Biochemist: The target is a DUF7662 domain-containing protein from Pseudomonadota: MREKNKMRKYAALHSHLSRRNGRPEMLTFEDIEQIIGKPLPESASKHRSFWANDNQDHHSHARAWMKAGYRVAYLDREQKVVRFERTR

The starting binder is a nanobody: QVQLVESGGGLVQSGDSLRLSCTASGRISSFYTLGWYRQAPGKRRELVADIPGGGFTDYADSVKGRFTISRDNTKDTVYLQMNSLKPEDTAVYYCNAYGIRGLQDYWGKGTQVTVSS

Modelled complex:
């Protein structure tokens, strides 16, 4: 139940990135919140590891961008900016 | 809801220029990207150019150096300056506005551009 809800929370991020079709994408944390329709968890601001390119089962946010063919290439937690780039 | 109205299409000769305009019924500054797409008969609709609120303006390879997208937020209008037109540019040109809140696309009805040799 929780796992499916977390996948649904980040499904819109997957859809957004899939539309960009491999083009580099710079998003603020606020942009991402508008895309998913919900606030990011505190760990997005507090822990660099939230943005790790790691598709373990309980990392549904990372799976969303990775399954869209993207990786996080740059993170600035102070400016709250993430750059997504095509995974090779 | 937002309505997009394209204008400036027509019949021109190879080498001519045209300027397309797209006027929105709402504020264009609220959209994540504004863009122009085109569809030739028997082909899929393809991106011609887009201009994001942040990041890079992007162009299809076939129009780089010839076409320029721009925007005027005070007039809620997006432009496509098309120079050195070729018969291969013949298509219906569509204006698009994309909002990331709700992942909503708005499309105009299109304007025909025909380039004769």
């Amino acid at each position: 139940m929780r796992e499916k809800n977390k996948m649904r929370k980040y499904a819109a991020l997957h859809s957004h990135l899939s539309r960009r079709n491999g083009r580099p994408e710079m998003l603020t944390f606020e942009d991402i919140e508008q895309i998913i329709g919900k606030p990011l968890p505190e760990s997005a601001s507090k822990h660099r590891s939230f943005w790790a390119n790691d598709n373990q089962d309980h990392h549904s946010h990372a799976r969303a961008w990775m399954k869209a063919g993207y990786r996080v290439a740059y993170l600035d937690r102070e400016q709250k900016v993430v750059r997504f780039e095509r995974t090779r | 809801q937002v309505q997009l109205v394209e204008s400036g299409g027509g019949l021109v000769q190879s080498g001519d220029s045209l300027r397309l305009s797209c006027t929105a019924s709402g504020r264009i500054s609220s959209f994540y990207t504004l863009g122009w797409y085109r569809q030739a008969p028997g082909k899929r609709r393809e991106l011609v150019a887009d201009i994001p609120g942040g990041g890079f303006t992007d162009y299809a390879d076939s129009v780089k150096g010839r076409f320029t997208i721009s925007r005027d937020n005070t007039k809620d209008t997006v432009y496509l300056q098309m120079n050195s037109l070729k018969p291969e540019d013949t298509a219906v040109y569509y204006c698009n506005a994309y909002g990331i809140r709700g992942l909503q696309d708005y499309w105009g009805k299109g304007t025909q551009v025909t380039v004769s040799s």

Numbering is sequential along each chain. How does the nanobody sit?

Structural biologist: All structures and binding outcomes here are computed, not measured. The binder's CDR1 puts Tyr32 against target His16, Glu25 and Leu27. In CDR2, Asp50 pairs with target Arg20 and Arg23, and Asp58 with Arg23. CDR3 lies across the target's helices.

Biochemist: The first mutant changes the binder's tyrosine 32 to asparagine and aspartate 58 to glutamate. Tyr32 hydrogen-bonds to target Glu25; Asp58 salt-bridges target Arg23. Stronger binder, weaker binder, or no change?

Structural biologist: Much weaker, by prediction, with no reliable pose. Asparagine may be too small to replace the ring, though either mutation could be responsible. The start remains our reference, the best design so far.

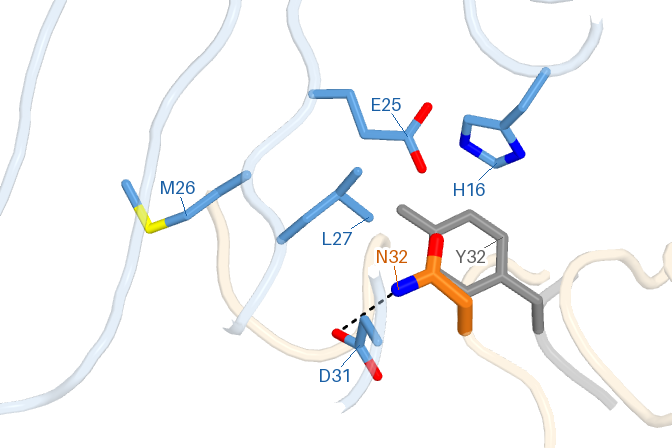
Tyrosine 32 to asparagine near target His16, Glu25 and Leu27, with the old side chain gray, the new orange and target residues blue. These views use one predicted model apiece and draw its polar contacts as dashes; the text counts only contacts that most of the models share.

Biochemist: Asp58 pairs with target Arg23, and Leu103 touches target Ala12. Do aspartate 58 to glutamine and leucine 103 to aspartate give a tighter hold?

Structural biologist: Seemingly not; the predicted grip loosens greatly. No clear arrangement emerges, perhaps because a charge pair and a hydrophobic contact go together.

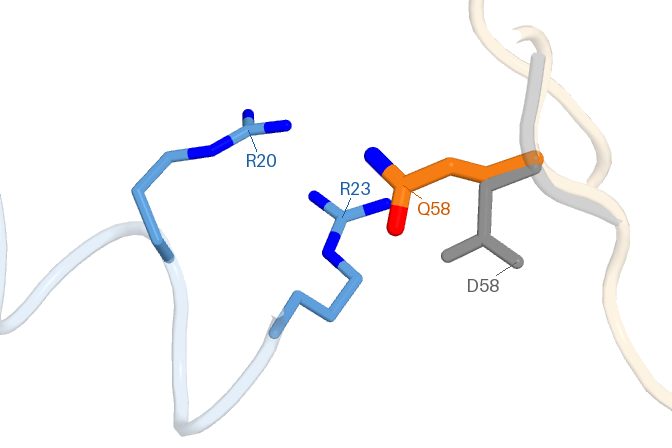
Aspartate 58 to glutamine, overlaid near target Arg20 and Arg23.

Biochemist: Say what tyrosine 32 to leucine and tyrosine 98 to tryptophan do to the interaction. Both tyrosines lean on target His16, and Tyr98 hydrogen-bonds to it.

Structural biologist: They loosen the modelled interaction sharply, leaving placement uncertain. Losing both hydrogen-bonding hydroxyls may matter.

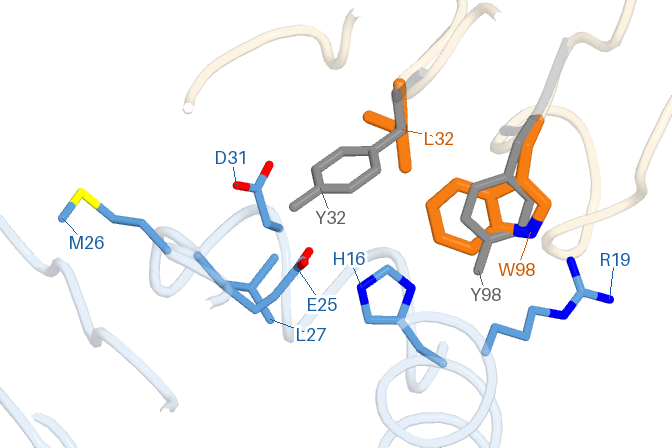
Tyrosine 32 to leucine and tyrosine 98 to tryptophan, overlaid near target His16 and Glu25.

Biochemist: Tyr98 also rests against target Arg19, while Arg101 grazes target Gln34. How would you class tyrosine 98 to arginine with arginine 101 to phenylalanine?

Structural biologist: A far weaker predicted binder, without a convincing fit. Target Arg19 might repel the new arginine.

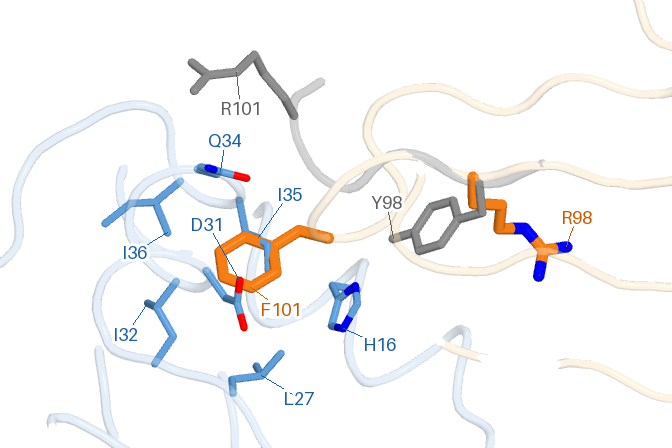
Tyrosine 98 to arginine and arginine 101 to phenylalanine, overlaid near target His16 and Gln34.

Biochemist: Does changing tyrosine 32 to phenylalanine and aspartate 58 to glycine, the partners of target Glu25 and Arg23, tighten the hold?

Structural biologist: Apparently not; the computed grip is far looser and the pose unresolved. A ring survives, so the missing hydroxyl or the stripped side chain at 58 may be the cost.

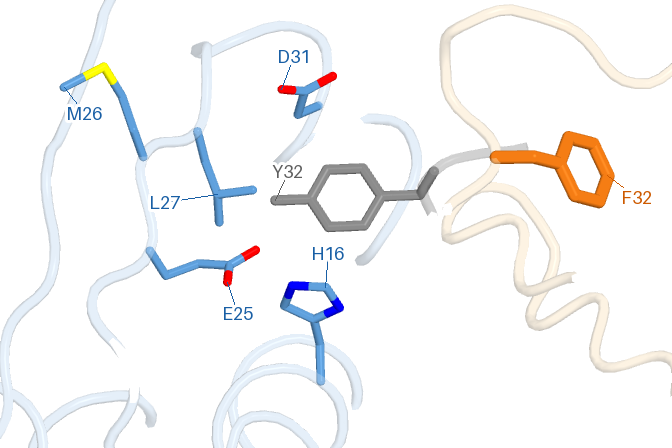
Tyrosine 32 to phenylalanine, overlaid near target Glu25 and Leu27.

Biochemist: Tyr32 meets target Leu27; Ile100 meets target Asp31, Gln34 and Ile35. What do tyrosine 32 to histidine and isoleucine 100 to proline do?

Structural biologist: They greatly loosen the predicted interaction. There are no trustworthy contacts to read, but proline could distort CDR3.

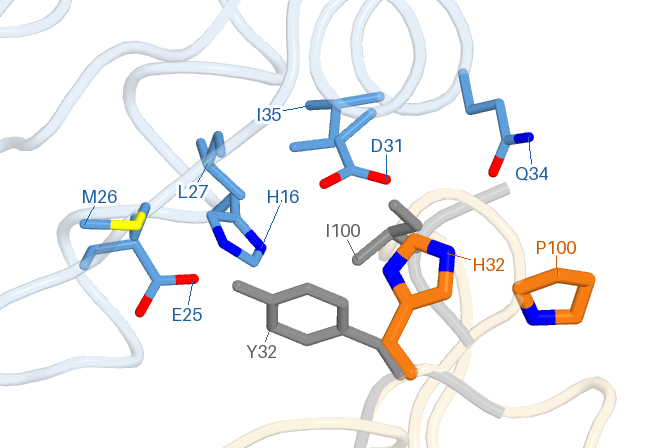
Tyrosine 32 to histidine and isoleucine 100 to proline, overlaid near target Glu25 and Ile35.

Biochemist: Asp50 bridges target Arg20 and Arg23, and Tyr98 engages target His16. Aspartate 50 to glutamate with tyrosine 98 to arginine: stronger, weaker or unchanged?

Structural biologist: Much weaker in the model, with no settled position. Both mutants carrying Arg98 fare badly, though neither isolates it.

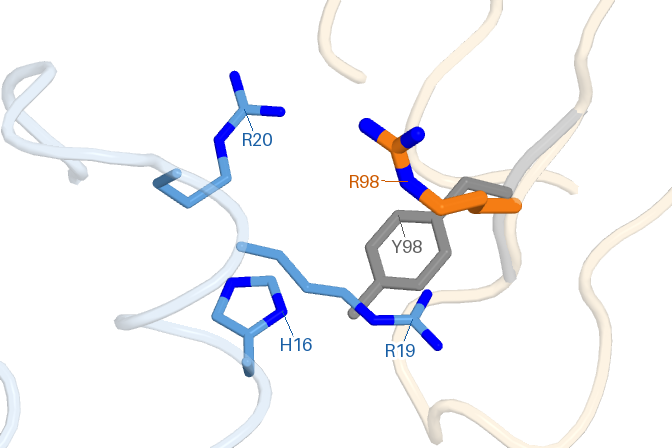
Tyrosine 98 to arginine, overlaid near target His16, Arg19 and Arg20.

Biochemist: Arg101 brushes target Gln34, and Leu103 covers target Ala12. Is the hold tighter with arginine 101 to isoleucine and leucine 103 to serine?

Structural biologist: Seemingly not; the expected grip slackens severely, and the binder cannot be placed reliably. Serine may sacrifice useful hydrophobic contact.

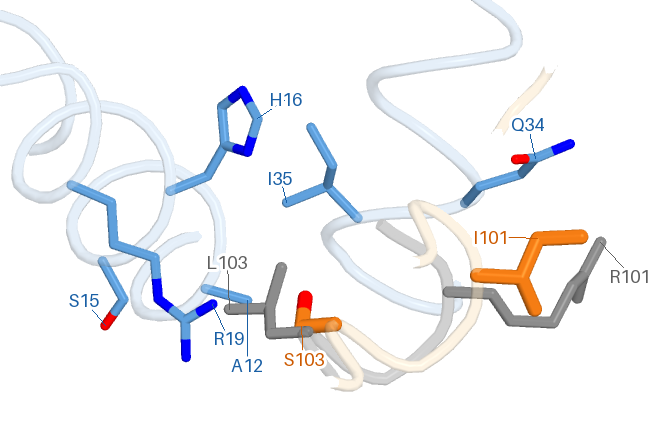
Arginine 101 to isoleucine and leucine 103 to serine, overlaid near target Ala12 and Gln34.

Biochemist: Say what aspartate 58 to histidine and isoleucine 100 to leucine do. The originals contact target Arg23 and Ile35, respectively.

Structural biologist: They loosen the computed interaction drastically, with no dependable pose. Histidine possibly offers too little in exchange for the salt bridge.

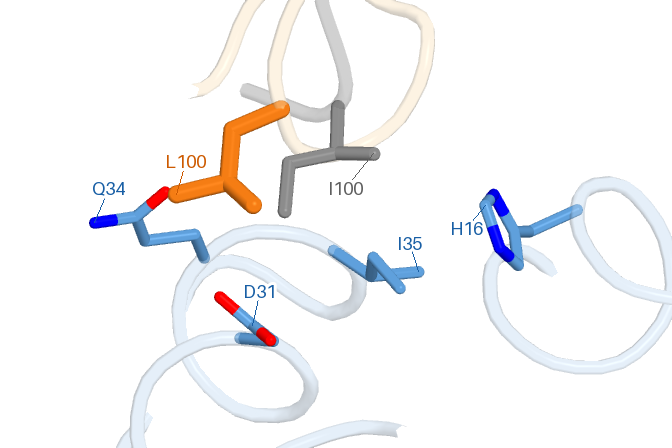
Isoleucine 100 to leucine, overlaid near target Asp31, Gln34 and Ile35.

Biochemist: At those same contacts, sort aspartate 58 to tryptophan with isoleucine 100 to leucine: stronger, weaker or unchanged?

Structural biologist: A stronger predicted binder, and the new reference. Trp58 lies against target Arg23, and Leu100 keeps target Asp31 and Ile35 but leaves Gln34. Binder Leu103 gains target Ser15, while binder Asp50 loses its bridge to Arg23. Only position 58 differs from the previous mutant, so tryptophan outdoes histidine here, probably because its broad ring covers arginine better.

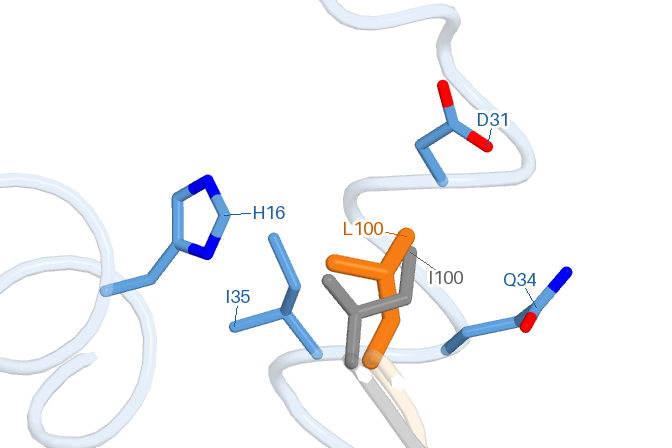
Isoleucine 100 to leucine beside target Asp31, Gln34 and Ile35.

Biochemist: Tyr32 now hydrogen-bonds to the target's Glu25 and Met26 backbone; Thr33 skims target Arg20. Do tyrosine 32 to arginine and threonine 33 to aspartate tighten the hold?

Structural biologist: Seemingly yes, by prediction, and both join the reference. Arg32 keeps the backbone bond and salt-bridges target Glu25 and Asp31. Asp33 pairs with target Arg19 and Arg20, and Asp50 regains target Arg23. Matching neighboring acidic and basic patches likely explains the gain.

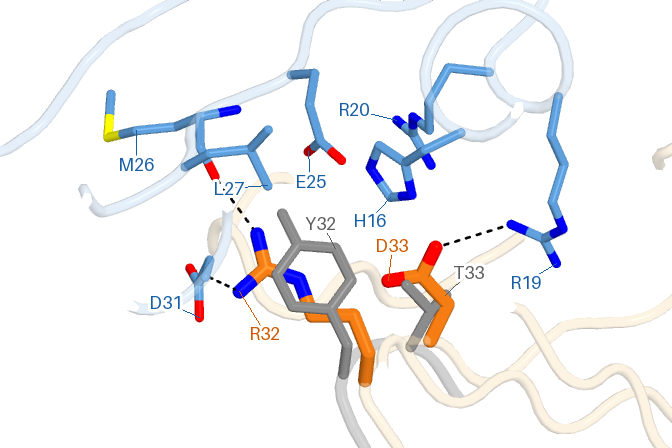
Tyrosine 32 to arginine and threonine 33 to aspartate beside target Arg19, Arg20, Glu25 and Asp31.

Biochemist: Leu103 touches target Ala12, Ser15 and Ile35; Asp105 pairs with target Arg19. What do leucine 103 to valine and aspartate 105 to proline do?

Structural biologist: The modelled interaction becomes far looser, its geometry uncertain. Valine may lack reach, while proline removes a charge and could bend the loop.

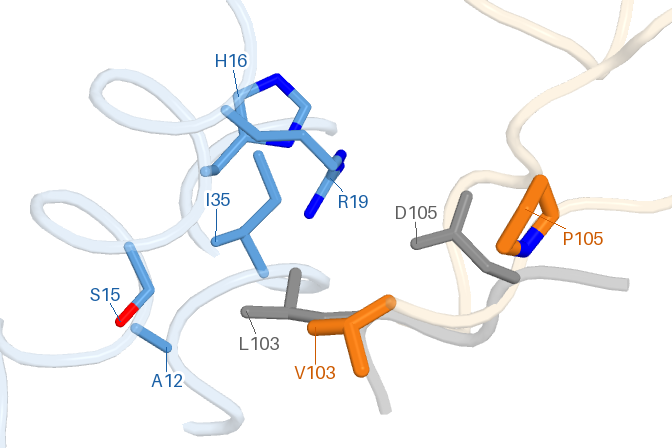
Leucine 103 to valine and aspartate 105 to proline near target Ala12 and Arg19.

Biochemist: Arg32 bridges target Glu25 and Asp31; Tyr98 contacts target His16 and Arg19. Where does arginine 32 to lysine with tyrosine 98 to asparagine fall?

Structural biologist: Among the much weaker predicted binders, lacking a credible pose. The charge remains, so arginine's forked tip or tyrosine's ring may be what is missed.

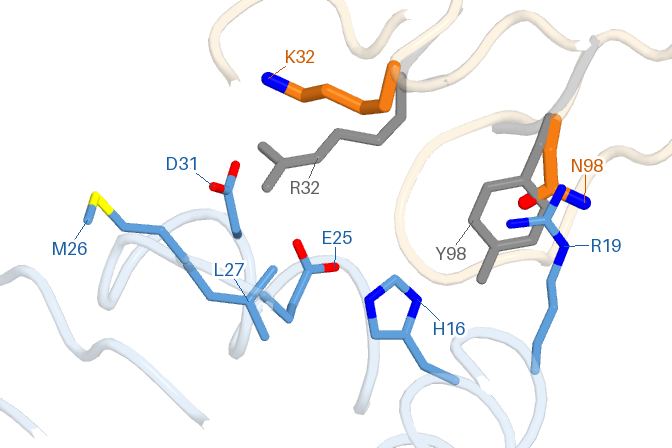
Arginine 32 to lysine and tyrosine 98 to asparagine, overlaid near target His16 and Glu25.

Biochemist: Tyr98 and Asp105 both engage target Arg19. Does a mutant with tyrosine 98 to valine and aspartate 105 to asparagine hold more tightly?

Structural biologist: Apparently not; its computed grip falls steeply and its placement is unclear. Target Arg19 presumably loses both an aromatic and an acidic partner.

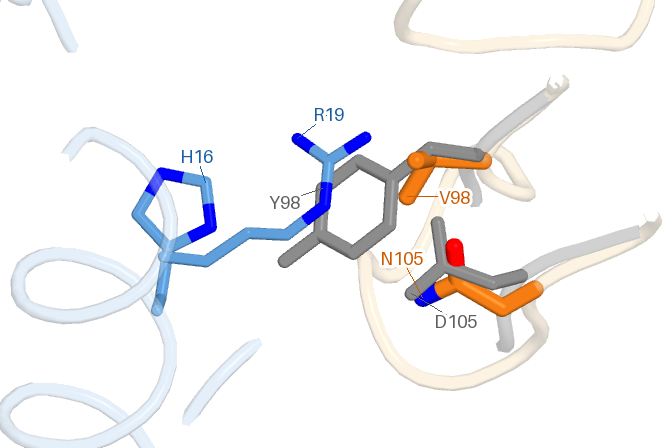
Tyrosine 98 to valine and aspartate 105 to asparagine, overlaid near target His16 and Arg19.

Biochemist: Asp33 pairs with target Arg19 and Arg20, and Tyr98 bonds to target His16. Say what aspartate 33 to phenylalanine and tyrosine 98 to asparagine do.

Structural biologist: They loosen the predicted interaction greatly, with no firm pose. Again, removing an acid and a ring beside target Arg19 may be responsible.

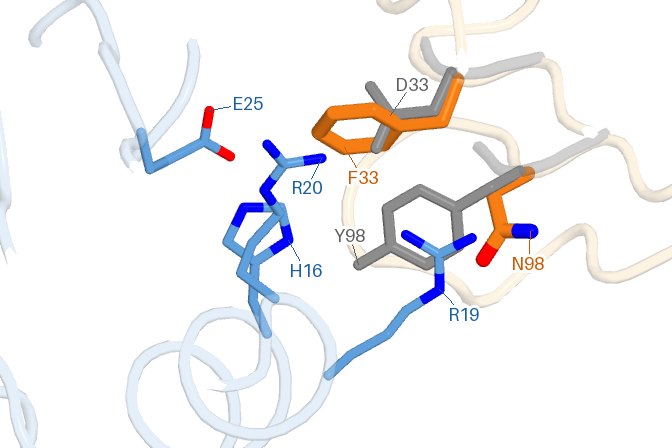
Aspartate 33 to phenylalanine and tyrosine 98 to asparagine, overlaid near target His16, Arg19 and Arg20.

Biochemist: Pro52 and Gly54 only graze target Arg20 and Met26, respectively. Proline 52 to valine with glycine 54 to leucine: stronger, weaker or unchanged?

Structural biologist: Stronger in the model, so both enter the reference. Val52 still just brushes target Arg20, and Leu54 has no consistent partner. The salt bridges from binder Arg32, Asp33 and Asp50 to target Asp31, Arg20 and Arg23, respectively, disappear, and Arg32 nears the like-charged Arg20. These contacts do not explain the gain.

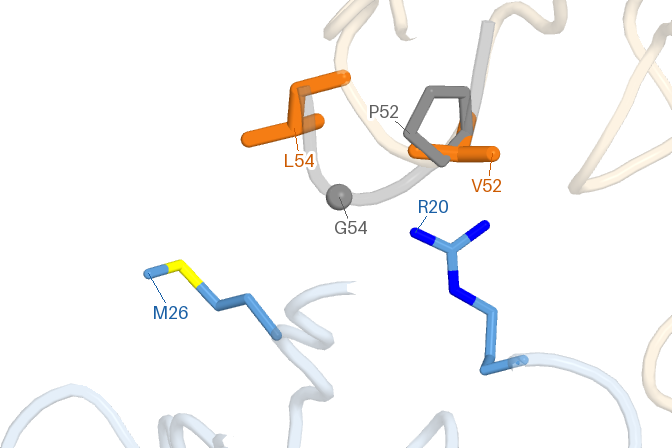
Proline 52 to valine and glycine 54 to leucine, with target Arg20 and Met26.

Biochemist: Asp33 retains target Arg19; Leu103 touches target Ala12 and Ile35. Do aspartate 33 to proline and leucine 103 to proline improve the hold?

Structural biologist: Seemingly not; the predicted grip loosens and the binder sits differently. Pro33 makes no lasting contact, and Pro103 only skims target Arg19. The prolines may reshape both loops.

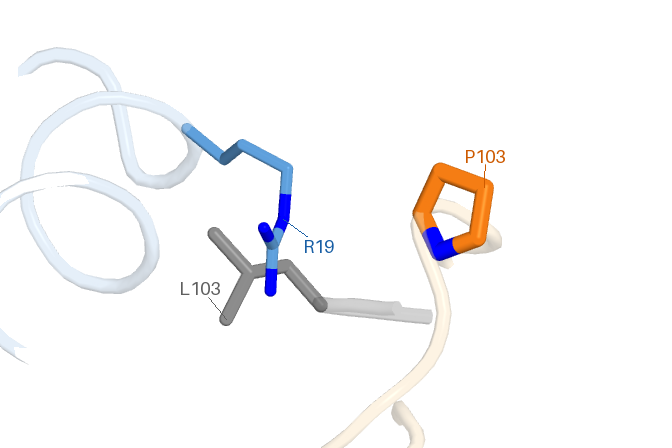
Leucine 103 to proline, superimposed near target Arg19.

Biochemist: Tyr98 still engages target His16 and Arg19, while Asp105 now hardly reaches Arg19. What do tyrosine 98 to threonine and aspartate 105 to glutamate do?

Structural biologist: They sharply loosen the expected interaction, leaving no reliable arrangement. The lost ring seems the likelier cause, since glutamate preserves the charge.

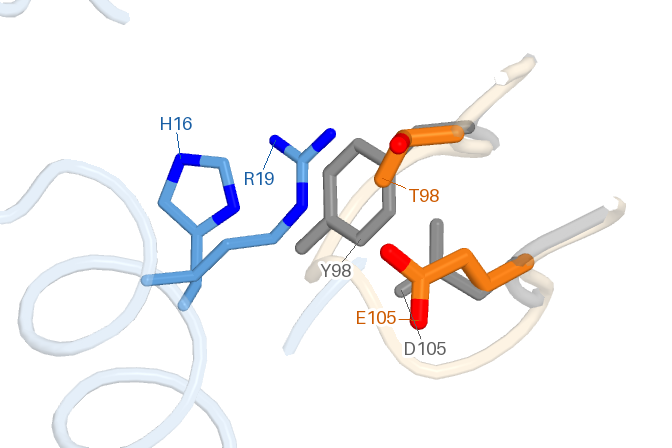
Tyrosine 98 to threonine and aspartate 105 to glutamate, overlaid near target His16 and Arg19.

Biochemist: Classify aspartate 33 to asparagine with leucine 103 to arginine, replacing the partners of target Arg19 and of target Ala12 and Ile35.

Structural biologist: A much weaker predicted binder, in an altered pose. Asn33 hydrogen-bonds to the target's Met26 backbone, and Arg103 finds no stable partner. Neutralizing the acid and putting charge against a hydrophobic patch could each hurt.

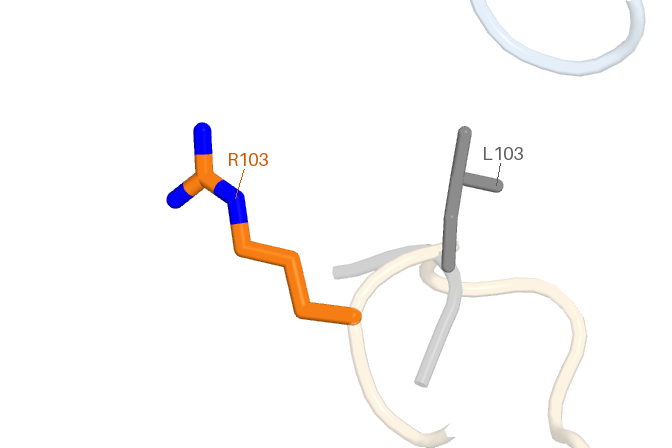
Leucine 103 to arginine, superimposed, with no target residue near enough to draw.

Biochemist: Which design is best overall?

Structural biologist: The one carrying Arg32, Asp33, Val52, Leu54, Trp58 and Leu100. It is predicted to bind far better than the start, with a confidently modelled interface.

Its sequence is: QVQLVESGGGLVQSGDSLRLSCTASGRISSFRDLGWYRQAPGKRRELVADIVGLGFTWYADSVKGRFTISRDNTKDTVYLQMNSLKPEDTAVYYCNAYGLRGLQDYWGKGTQVTVSS

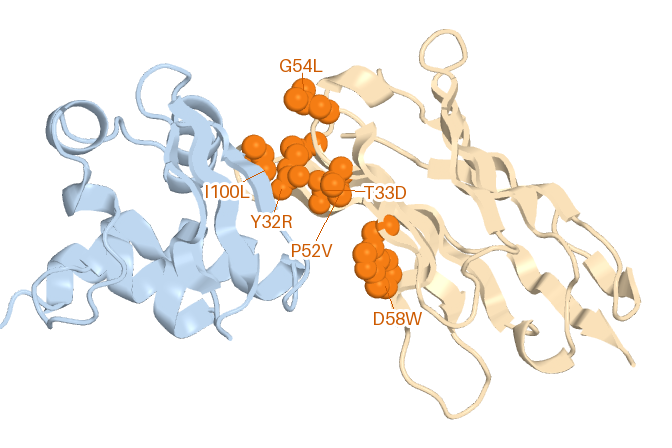
The final complex, with the target pale blue, the binder pale orange and side chains that differ from the start as orange spheres.

Biochemist: What does this target want from a binder?

Structural biologist: The predictions favor matched charges surrounded by close packing. That means binder Arg32 facing target Glu25, and aspartates at 33 and 50 facing target Arg19 and Arg20. Binder Tyr98 lies against target His16 and Arg19, with binder Asn96 also hydrogen-bonding to that arginine. Binder Trp58 and framework Leu47 cover target Arg23, and leucines at 100 and 103 cover the target's Ile35 and Ala12 patch. Binder Val52 and Leu54 are favored together, for unclear reasons.

The predictions disfavor mutants that replace Tyr98, shrink Leu103 or make it polar, remove the acid at 33, or put proline at 33 or in the contacting part of CDR3. Because the mutations come in pairs, these single-position preferences remain inferences.